Interviewer: The target is translation initiation factor IF-1 from bacteria, a small protein that helps start protein synthesis on the ribosome. The binder is a nanobody, numbered straight along the chain as shown.
Target sequence: MAKQDVIEVEAIIVEALPNAMFKARLLENDVVILAHVSGKIRMNYIRILPGDRVTLELSPYDLTRGRITFRHK
Starting nanobody: QVQLQESGGGLVQAGGSLRLSCAASGTISRFLVFGWYRQAPGKERELVAGIYSNGGTYYADSVKSRFTISRDNAKNTVYLQMNSLKPEDTAVYYCAAQLTVDTGIGYWGQGTQVTVSS

This is the structural model for those sequences.
């Protein structure tokens, strides 16, 4: 059951970019990566702003890009 | 054009240590990420550890505190120090690298076998 399909990490949004892209700083290692919103975020009209804490999903085969799947309050 | 070659695998008893090396043909400071992956028989390959160009690291939960990834830019080499080895760590270990943001991991070594006996 426990396959490594995605890596979940926590991050703070640092900068908003065009086309619903963001720079996000990973909490554990302070690395800044590129993040995009998931379809769920988009479909639920969740606005993402600098300073927000988010959950990202990364592929184990691309550690420099993440998908925003949850915004923490 | 980039070639990665792992070394340092072998047979070790549980509780022991090994240090894997990954030599690169080319300047490793040009890569965004290096990673160590492993694949045990009958299982899917999994990311074990990664190191970014700025020195930031990632570790899978199963190896946290026991494994350390590092790099030496002068020697064009990435290392995986594996301590407190368990039989569950038995696998072929692969070094891999990502050159640019848009390519993902695109360069792979041939792998080195690590076998941990109980």
């Amino acid at each position: 059951m426990a396959k490594q399909d995605v890596i979940e990490v926590e991050a703070i949004i640092v900068e908003a970019l065009p086309n619903a892209m963001f720079k996000a700083r990973l909490l554990e290692n302070d690395v800044v990566i590129l993040a995009h919103v998931s379809g769920k975020i988009r479909m639920n009209y969740i606005r993402i702003l600098p300073g927000d804490r988010v959950t990202l999903e990364l592929s184990p085969y691309d550690l420099t890009r993440g998908r925003i799947t949850f915004r923490h309050k | 054009q980039v070639q990665l070659q792992e070394s340092g695998g072998g047979l070790v008893q549980a509780g022991g240590s090994l240090r894997l090396s990954c030599a690169a043909s080319g300047t490793i400071s040009r890569f965004l990420v290096f990673g160590w992956y492993r694949q045990a028989p009958g299982k899917e390959r999994e990311l074990v550890a990664g190191i970014y160009s700025n020195g930031g690291t990632y570790y899978a939960d199963s190896v946290k505190s026991r494994f350390t990834i590092s790099r030496d830019n002068a020697k064009n080499t990435v290392y995986l120090q594996m301590n407190s080895l368990k039989p569950e760590d038995t696998a072929v270990y692969y070094c891999a690298a990502q050159l640019t943001v848009d390519t993902g991991i695109g360069y792979w070594g041939q792998g080195t076998q690590v076998t941990v006996s109980s």
How does the starting design sit?

Designer: It lies along two stretches of the target: the strand around Val31 and the loop from Pro60 to Thr64. From the binder's first loop, Leu32 rests on the target's Thr64 and Val33 on its Leu63. In the second loop, Tyr52 covers Val31 and Leu63 and its side chain hydrogen-bonds to Leu63's backbone, Tyr58 meets Ile7, and Thr57 makes a backbone hydrogen bond to Asn29. In the third, Gln98 hydrogen-bonds to Asp62 and Thr64, while Ile105 pairs with Tyr61 backbone to backbone. The binder's framework residues Tyr37, Leu47 and Trp108 also lean on the 60s loop. These structures and binding outcomes all come from computation, not measurement; they may be plausible, but they remain predictions.

Interviewer: The first variant carries Tyr52→Glu + Val101→Leu + Asp102→Glu + Gly104→Asn. How does it compare with the parent?

Designer: Predicted binding is much weaker, so the starting design remains the parent. The model finds no pose it trusts, which leaves no new contacts to read. What is at stake is clearest at Tyr52, whose aromatic ring covers the target's Val31 and Leu63. A charged Glu is probably a poor match for those greasy side chains, though the other three swaps may share the blame.

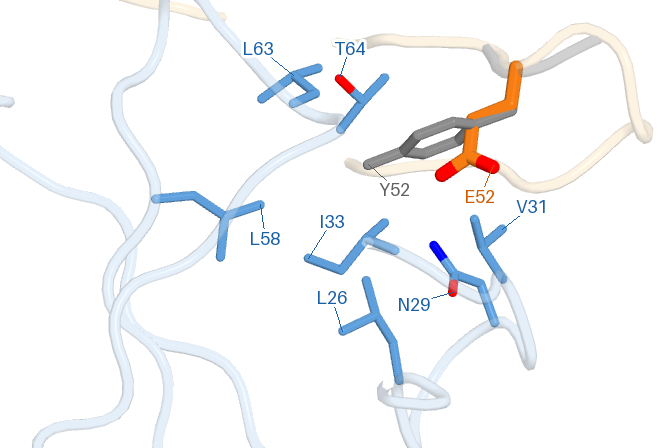
Tyr52→Glu laid onto the parent's pose, with the target's Val31, Leu63 and Thr64 among the residues drawn; old side chain gray, new one orange, target blue. In every panel, a dashed line is a polar contact in that particular model; the discussion ignores those that don't recur across predictions.

Interviewer: Next, Leu32→Phe + Asn54→Gln + Asp102→Arg + Thr103→Ser, on the same parent.

Designer: This one comes out ahead in the prediction and becomes the new parent. Phe32 still rests on the target's Thr64. Asn54 only grazes Val31, whereas Gln54 packs against it and its side chain hydrogen-bonds to Val32's backbone; the extra length of Gln plausibly allows that. Gln98 also gains packing on Asp62 and Thr64. Arg102 stays at the margin near the target's Arg65, and Ser103 makes no steady contact, so neither shows an obvious contribution.

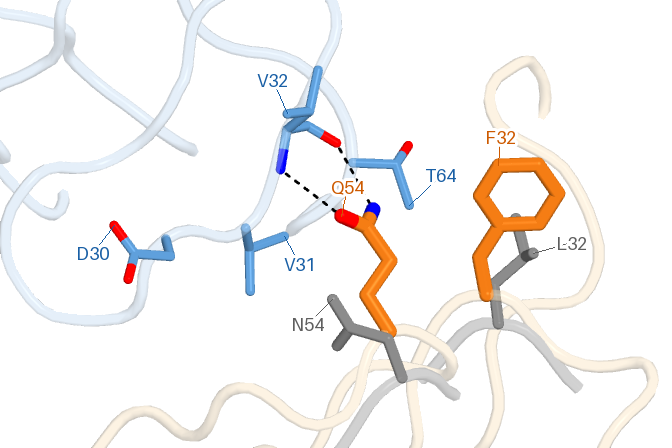
Asn54→Gln and Leu32→Phe, with the target's Asp30, Val31, Val32 and Thr64.

Interviewer: What about Gln54→Asn + Tyr58→Leu + Thr100→Arg + Ile105→Val?

Designer: Predicted affinity falls, and the parent stands. Asn54 loses its hold on the target's Val31 and Val32, and its side chain bonds to Asn29's backbone instead. Leu58 makes only loose contacts where Tyr58 packs on Ile7, although the binder's Leu47 now reaches Ile7. Arg100 has no steady partner, and Val105 keeps both the backbone pairing and the packing with Tyr61. The shorter Asn side chain is one likely factor, but the swaps are not separated.

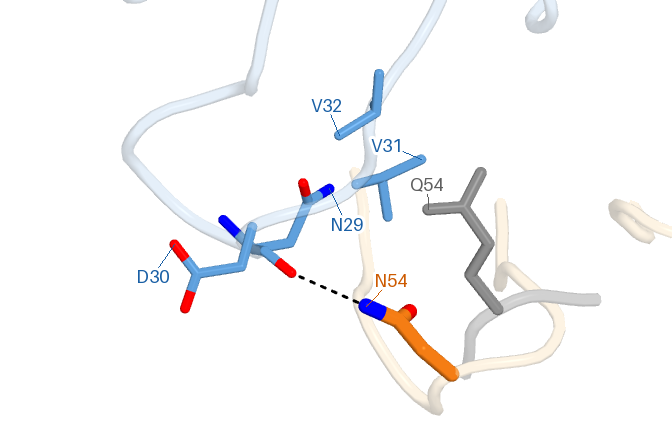
Gln54→Asn, with the target's Asn29, Asp30, Val31 and Val32.

Interviewer: Then Phe32→Tyr + Val33→Ile + Gly56→Asp + Val101→Ile.

Designer: The set is expected to hurt badly, and the parent is kept. No trustworthy pose emerges. In the parent, Phe32 sits on the target's Thr64, Val33 on Leu63, and Val101 on Leu34 and Thr64, while Gly56 lies close to Asn29 and Val31. Gly56 has no side chain, so any replacement adds bulk at a close approach; that may matter here, but nothing isolates it.

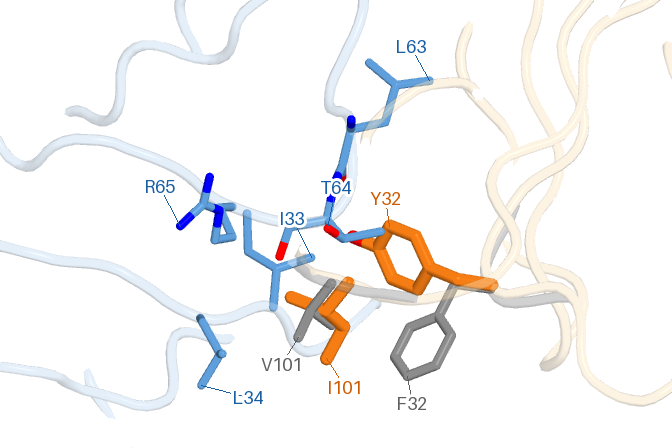
Val101→Ile and Phe32→Tyr laid onto the parent's pose, with the target's Ile33, Leu34, Leu63, Thr64 and Arg65.

Interviewer: And Phe32→Asn + Gly56→Leu + Gln98→Ser?

Designer: Far behind in the prediction; the parent does not change. Again there is no reliable pose. Gln98 has much to lose: its side chain hydrogen-bonds to the target's Asp62 and to Leu63's backbone, and it packs on Asp62 and Thr64. Ser is polar too, but probably too short to cover all of that. Losing the aromatic ring at 32 and adding bulk at 56 could contribute as well.

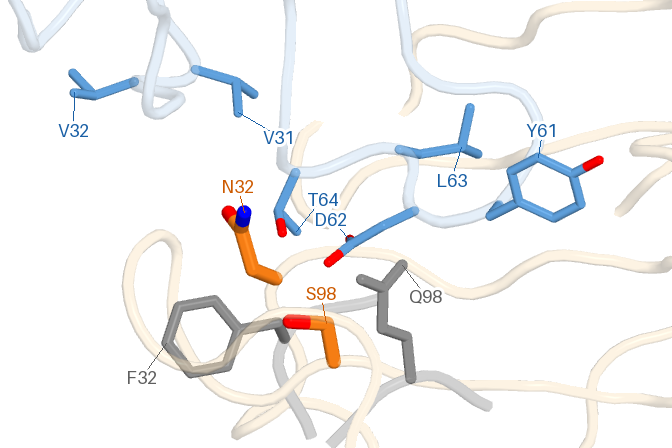
Gln98→Ser and Phe32→Asn, with the target's Asp62, Leu63 and Thr64 among the residues drawn.

Interviewer: The following variant has Gly56→Leu + Thr57→Asp + Tyr58→Phe + Gln98→Phe.

Designer: Predicted binding drops steeply, and the parent holds its place. The pose is not dependable. Phe98 has size but no polar group to replace Gln98's hydrogen bonds to the target's Asp62 and Leu63, a likely cost. Thr57 bonds to Asn29 through its backbone, and Tyr58 rests on Ile7; what becomes of either contact can't be read.

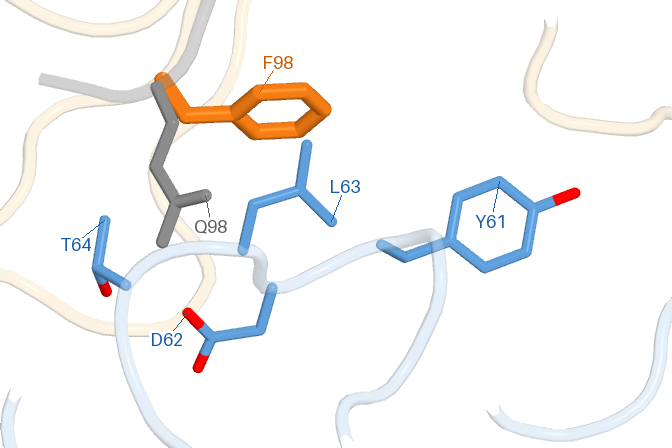
Gln98→Phe laid onto the parent's pose, with the target's Tyr61, Asp62, Leu63 and Thr64.

Interviewer: Now Tyr52→Lys + Gly56→Leu + Gln98→Gly + Val101→Ile.

Designer: It is expected to hurt, and by a wide margin, so the parent carries on. The model does not commit to a pose. Lys52 puts a charge where Tyr52 covers the target's Val31 and Leu63, and Gly98 has no side chain to bond with Asp62. Either could plausibly be costly; together they can't be told apart.

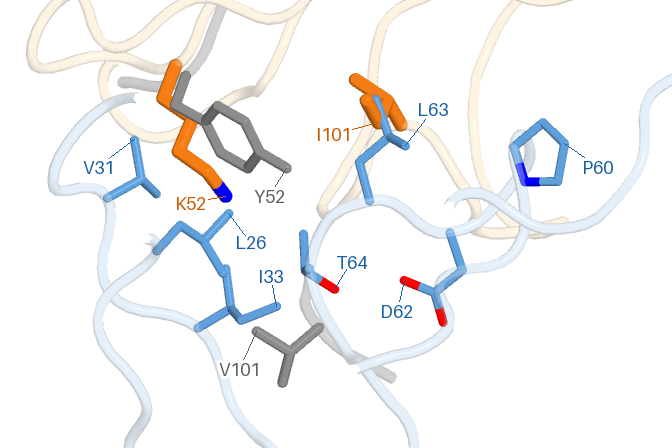
Tyr52→Lys and Val101→Ile laid onto the parent's pose, with the target's Val31, Asp62, Leu63 and Thr64 among the residues drawn.

Interviewer: Position 52 comes up again in Tyr52→Met + Gly56→Asn + Tyr58→Leu + Ile105→Met.

Designer: Much weaker predicted binding, and no change of parent. Met52 is greasy, so charge is not the issue this time, but it lacks the aromatic ring that Tyr52 lays over the target's Val31 and Leu63. That may count against it. With no firm pose, the effects of Asn56, Leu58 on the Ile7 side, and Met105 beside Tyr61 stay unknown.

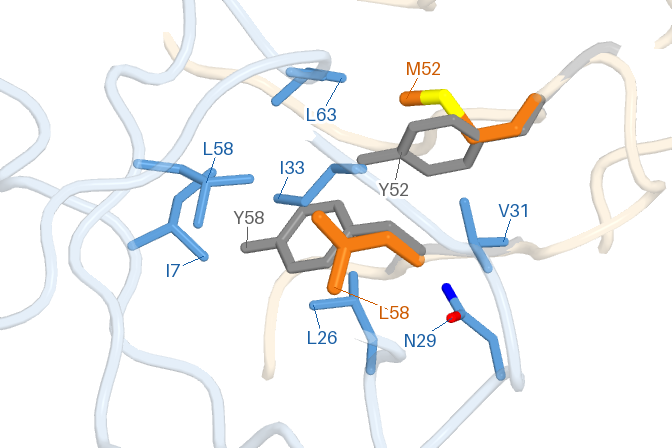
Tyr52→Met and Tyr58→Leu laid onto the parent's pose, with the target's Ile7, Val31 and Leu63 among the residues drawn.

Interviewer: What follows from Tyr58→Ser + Arg102→Gly + Gly104→Glu + Ile105→Trp?

Designer: A large fall in predicted affinity; the parent remains. The pose is once more unreliable. Ser58 is small and polar where Tyr58 packs on the target's Ile7. Glu104 brings a negative charge near Asp62, which likely repels it. Trp105 is far bulkier than the Ile that sits against Tyr61. The prediction does not say which of these matters most.

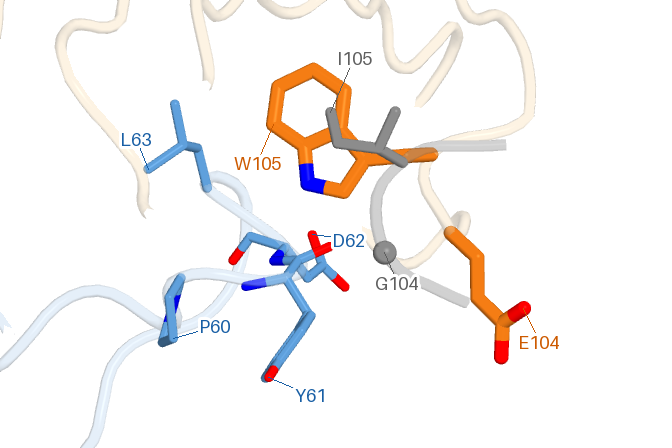
Ile105→Trp and Gly104→Glu, with the target's Pro60, Tyr61, Asp62 and Leu63.

Interviewer: Next is Phe32→Tyr + Tyr58→Glu + Val101→Thr.

Designer: It lands far behind, and the parent is retained. Here there are contacts to read, but the binder has moved to a different pose. Tyr32 now packs on the target's Val9, Glu28 and Leu58 and hydrogen-bonds to Glu28, while Glu58 packs on Tyr61 rather than Ile7. Thr101 only brushes Val31. A charged residue suits greasy Ile7 poorly, which may help explain the shift.

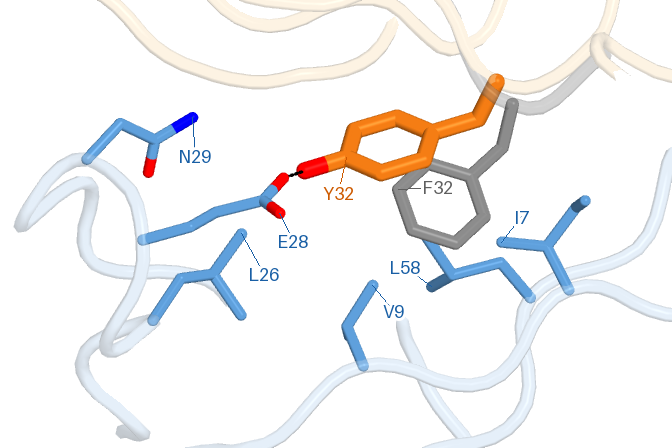
Phe32→Tyr, with the old binder laid onto the new pose and the target's Val9, Glu28 and Leu58 among the residues drawn.

Interviewer: And Thr57→Val + Thr100→Ser + Gly104→Ala + Ile105→Gln?

Designer: Predicted binding is about level, so the parent stays. Val57 keeps the backbone hydrogen bond to the target's Asn29, as expected of a bond that does not use the side chain. Gln105 loses both the backbone pairing and the packing with Tyr61, and Ala104 drops its faint touches. Gln54 gains packing on Val32, which may offset part of the loss.

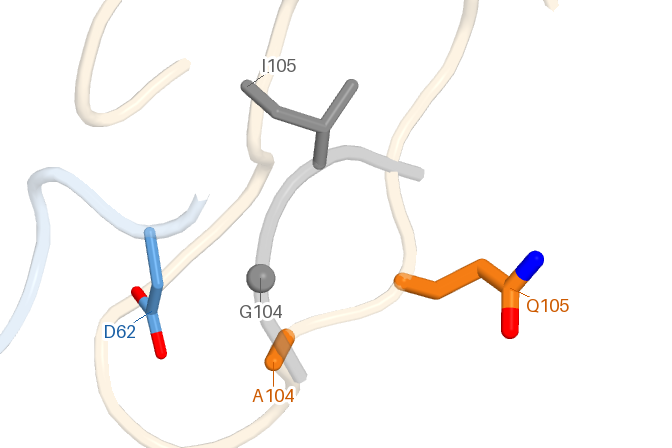
Ile105→Gln and Gly104→Ala, with the old binder laid onto the new pose and the target's Asp62.

Interviewer: The next variant combines Phe32→Val + Gly56→Val + Thr57→Asp + Val101→Leu.

Designer: The prediction puts it well behind, leaving the parent in place. No pose is secure. Val32 is smaller than Phe32 and has no ring to set against the target's Thr64, and Val56 adds bulk near Asn29 and Val31. Both are plausible handicaps, though Asp57 and Leu101 are untested on their own.

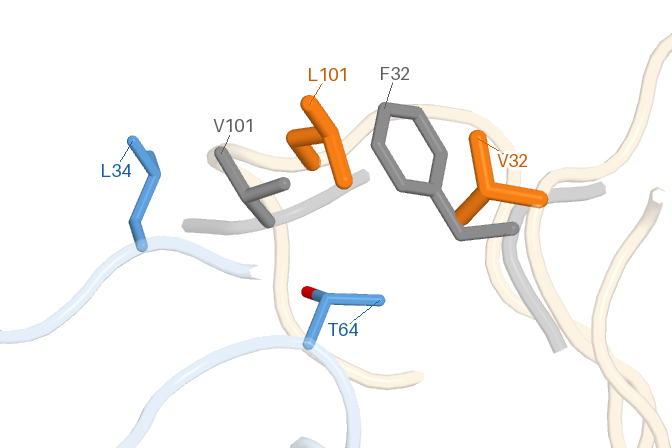
Val101→Leu and Phe32→Val, with the target's Leu34 and Thr64.

Interviewer: How does Phe32→Tyr + Gln54→Asn + Tyr58→Leu + Val101→Ala fare?

Designer: Roughly even with the parent, which therefore stays. Tyr32 still packs on the target's Thr64. Asn54 slips to weak contact with Asn29 and Val31, and Leu58 moves from Ile7 to the target's own Leu58. The binder's Leu47 takes up Ile7 but leaves Pro60. Arg102 gains a backbone bond to Thr64 yet sits near the like-charged Arg65. Gains and losses seem to balance.

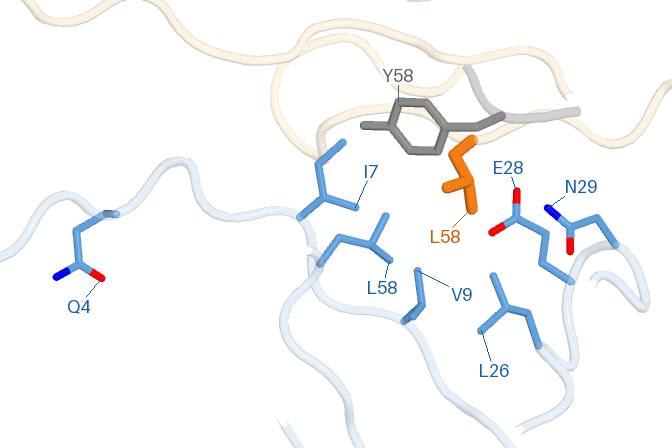
Tyr58→Leu, with the target's Ile7, Asn29 and Leu58 among the residues drawn.

Interviewer: A close relative is Gln54→Asn + Tyr58→Ile + Val101→Ala + Ile105→Val.

Designer: This one is weaker in the prediction, and the parent is unchanged. Ile58 packs on the target's Leu58 and Leu63, Val105 keeps its contacts with Tyr61, and Ala101 still meets Thr64. Asn54 again loses the bond to Val32's backbone, which probably costs something. The contacts otherwise resemble the previous variant's, so they don't really explain why this one does worse.

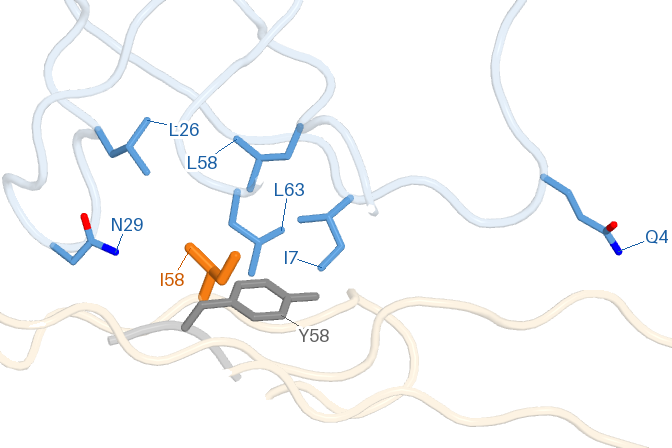
Tyr58→Ile, with the target's Ile7, Leu58 and Leu63 among the residues drawn.

Interviewer: Now Tyr52→Trp + Leu99→Arg + Thr100→Leu.

Designer: Predicted binding is stronger, and this variant becomes the parent. Trp52 keeps everything Tyr52 does: packing on the target's Val31 and Leu63, and a side-chain bond to Leu63's backbone. Its larger aromatic surface likely suits those greasy neighbors. Leu100 packs on Leu34 and makes a backbone bond to Arg65, Phe32 gains Ile33, and Gln54 gains Val32. Arg99 only skims Thr64. The credit belongs to the set.

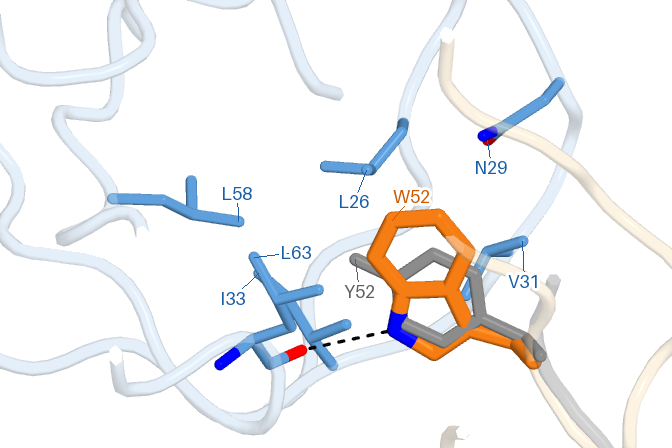
Tyr52→Trp, with the target's Val31, Ile33 and Leu63 among the residues drawn.

Interviewer: On that parent, Arg30→Ser + Tyr58→Leu + Val101→Asp + Gly106→Ile.

Designer: It comes out ahead, and the role of parent passes to it. Ile106 packs on the target's Tyr61 where Gly106 has no side chain to offer, a likely benefit. Leu58 holds on to Ile7. Ser30 and Asp101 touch nothing steadily, as was true of the residues they replace. There are losses too: Leu47 leaves Pro60, and the backbone bonds from Leu100 to Arg65 and Gly104 to Asp62 disappear.

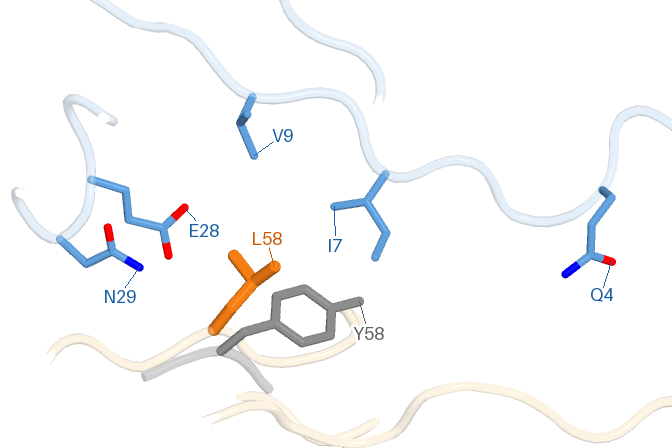
Tyr58→Leu, with the target's Gln4, Ile7, Val9, Glu28 and Asn29.

Interviewer: Then Val33→Leu + Thr57→Ile + Arg99→Tyr + Leu100→Ile.

Designer: Predicted affinity falls sharply, so the parent survives. Yet Leu33 still packs on the target's Leu63, and Ile57 keeps the backbone bond to Asn29. The visible losses are Phe32's packing on Ile33 and Gln98's on Asp62. Those seem too modest for so large a drop, and the contacts don't account for it.

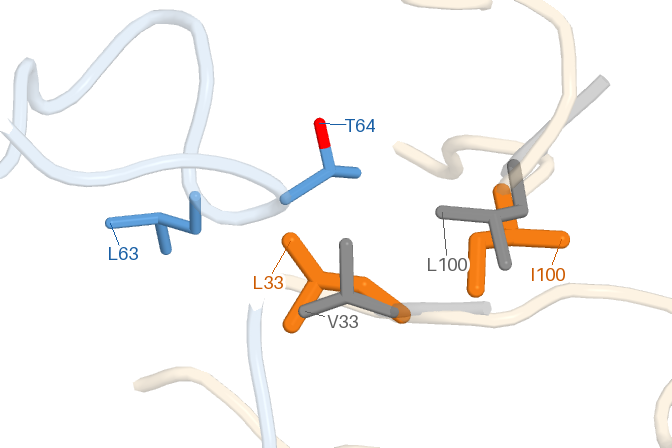
Val33→Leu and Leu100→Ile, with the target's Leu63 and Thr64.

Interviewer: And Gln98→Phe + Arg99→Trp + Ile106→Pro?

Designer: Much weaker in the prediction; the parent stands. Phe98 packs broadly on the target's Tyr61 through Thr64 but gives up Gln98's hydrogen bonds. Pro106 loses Tyr61, and Tyr37 and Trp108 lose their packing there too, while Trp52 comes off Leu63. Missing polar contacts at 98 are a likely part of the problem, alongside the weakened grip on Tyr61.

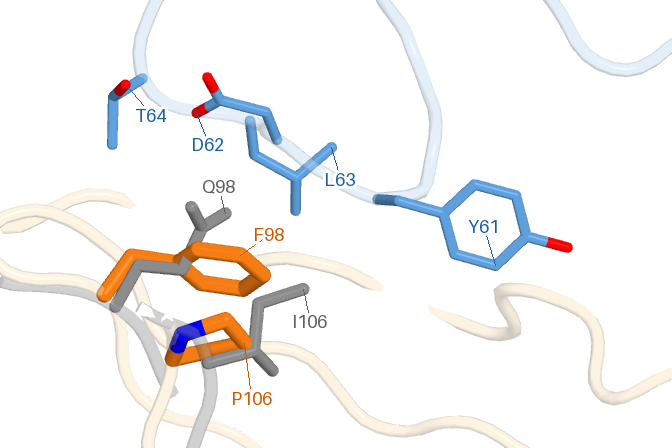
Gln98→Phe and Ile106→Pro, with the target's Tyr61, Asp62, Leu63 and Thr64.

Interviewer: Which design is best overall?

Designer: The parent that stands at the end, the variant that brought in Ser30, Leu58, Asp101 and Ile106 on top of the earlier gains. Its predicted binding is far stronger than the starting design's, and its modelled interface is confident.
Final nanobody: QVQLQESGGGLVQAGGSLRLSCAASGTISSFFVFGWYRQAPGKERELVAGIWSQGGTLYADSVKSRFTISRDNAKNTVYLQMNSLKPEDTAVYYCAAQRLDRSGIIYWGQGTQVTVSS

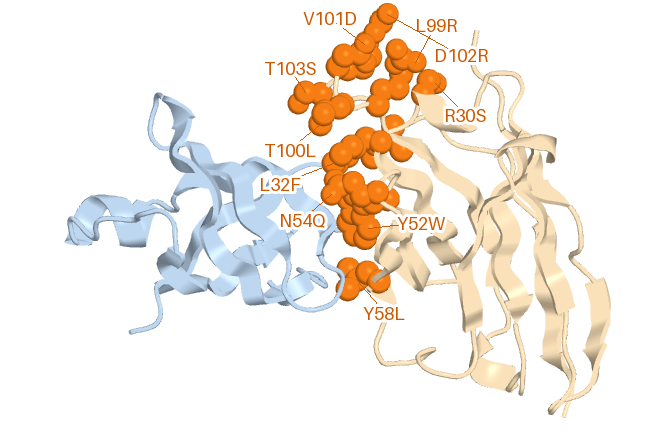
The whole final complex, target pale blue and binder pale orange, with side chains that differ from the start as orange spheres.

Interviewer: So what does this target want from a binder?

Designer: The predictions favor a greasy, aromatic center with well-placed polar contacts around it. At binder position 52, a large aromatic that can also hydrogen-bond suits the target's Val31 and Leu63: Trp and Tyr both serve, while the variants with Glu, Lys or Met all do far worse. At 98, Gln looks hard to replace, since it bonds to Asp62 and Leu63's backbone; Ser, Gly and Phe all appear in steep losses. At 54, Gln reaches Val31 and Val32 better than Asn, though one variant with Asn holds level.

Around these, Phe32 covers Ile33 and Thr64, with Tyr tolerated in one combination, and Val33 sits on Leu63. Position 58 can use Leu against Ile7, but its results depend on the company it keeps. Tyr37, Trp108 and Ile106 together cover Tyr61. Position 57 serves through its backbone, so its side chain matters less to that bond, although only Val holds level there.

What to avoid, as far as the predictions go, is charge over Val31, Leu63 or Ile7, extra negative charge beside Asp62, and any side chain at Gly56, since every variant that adds one falls far behind. Nearly all these lessons come from swaps made together, so they are leanings rather than rules.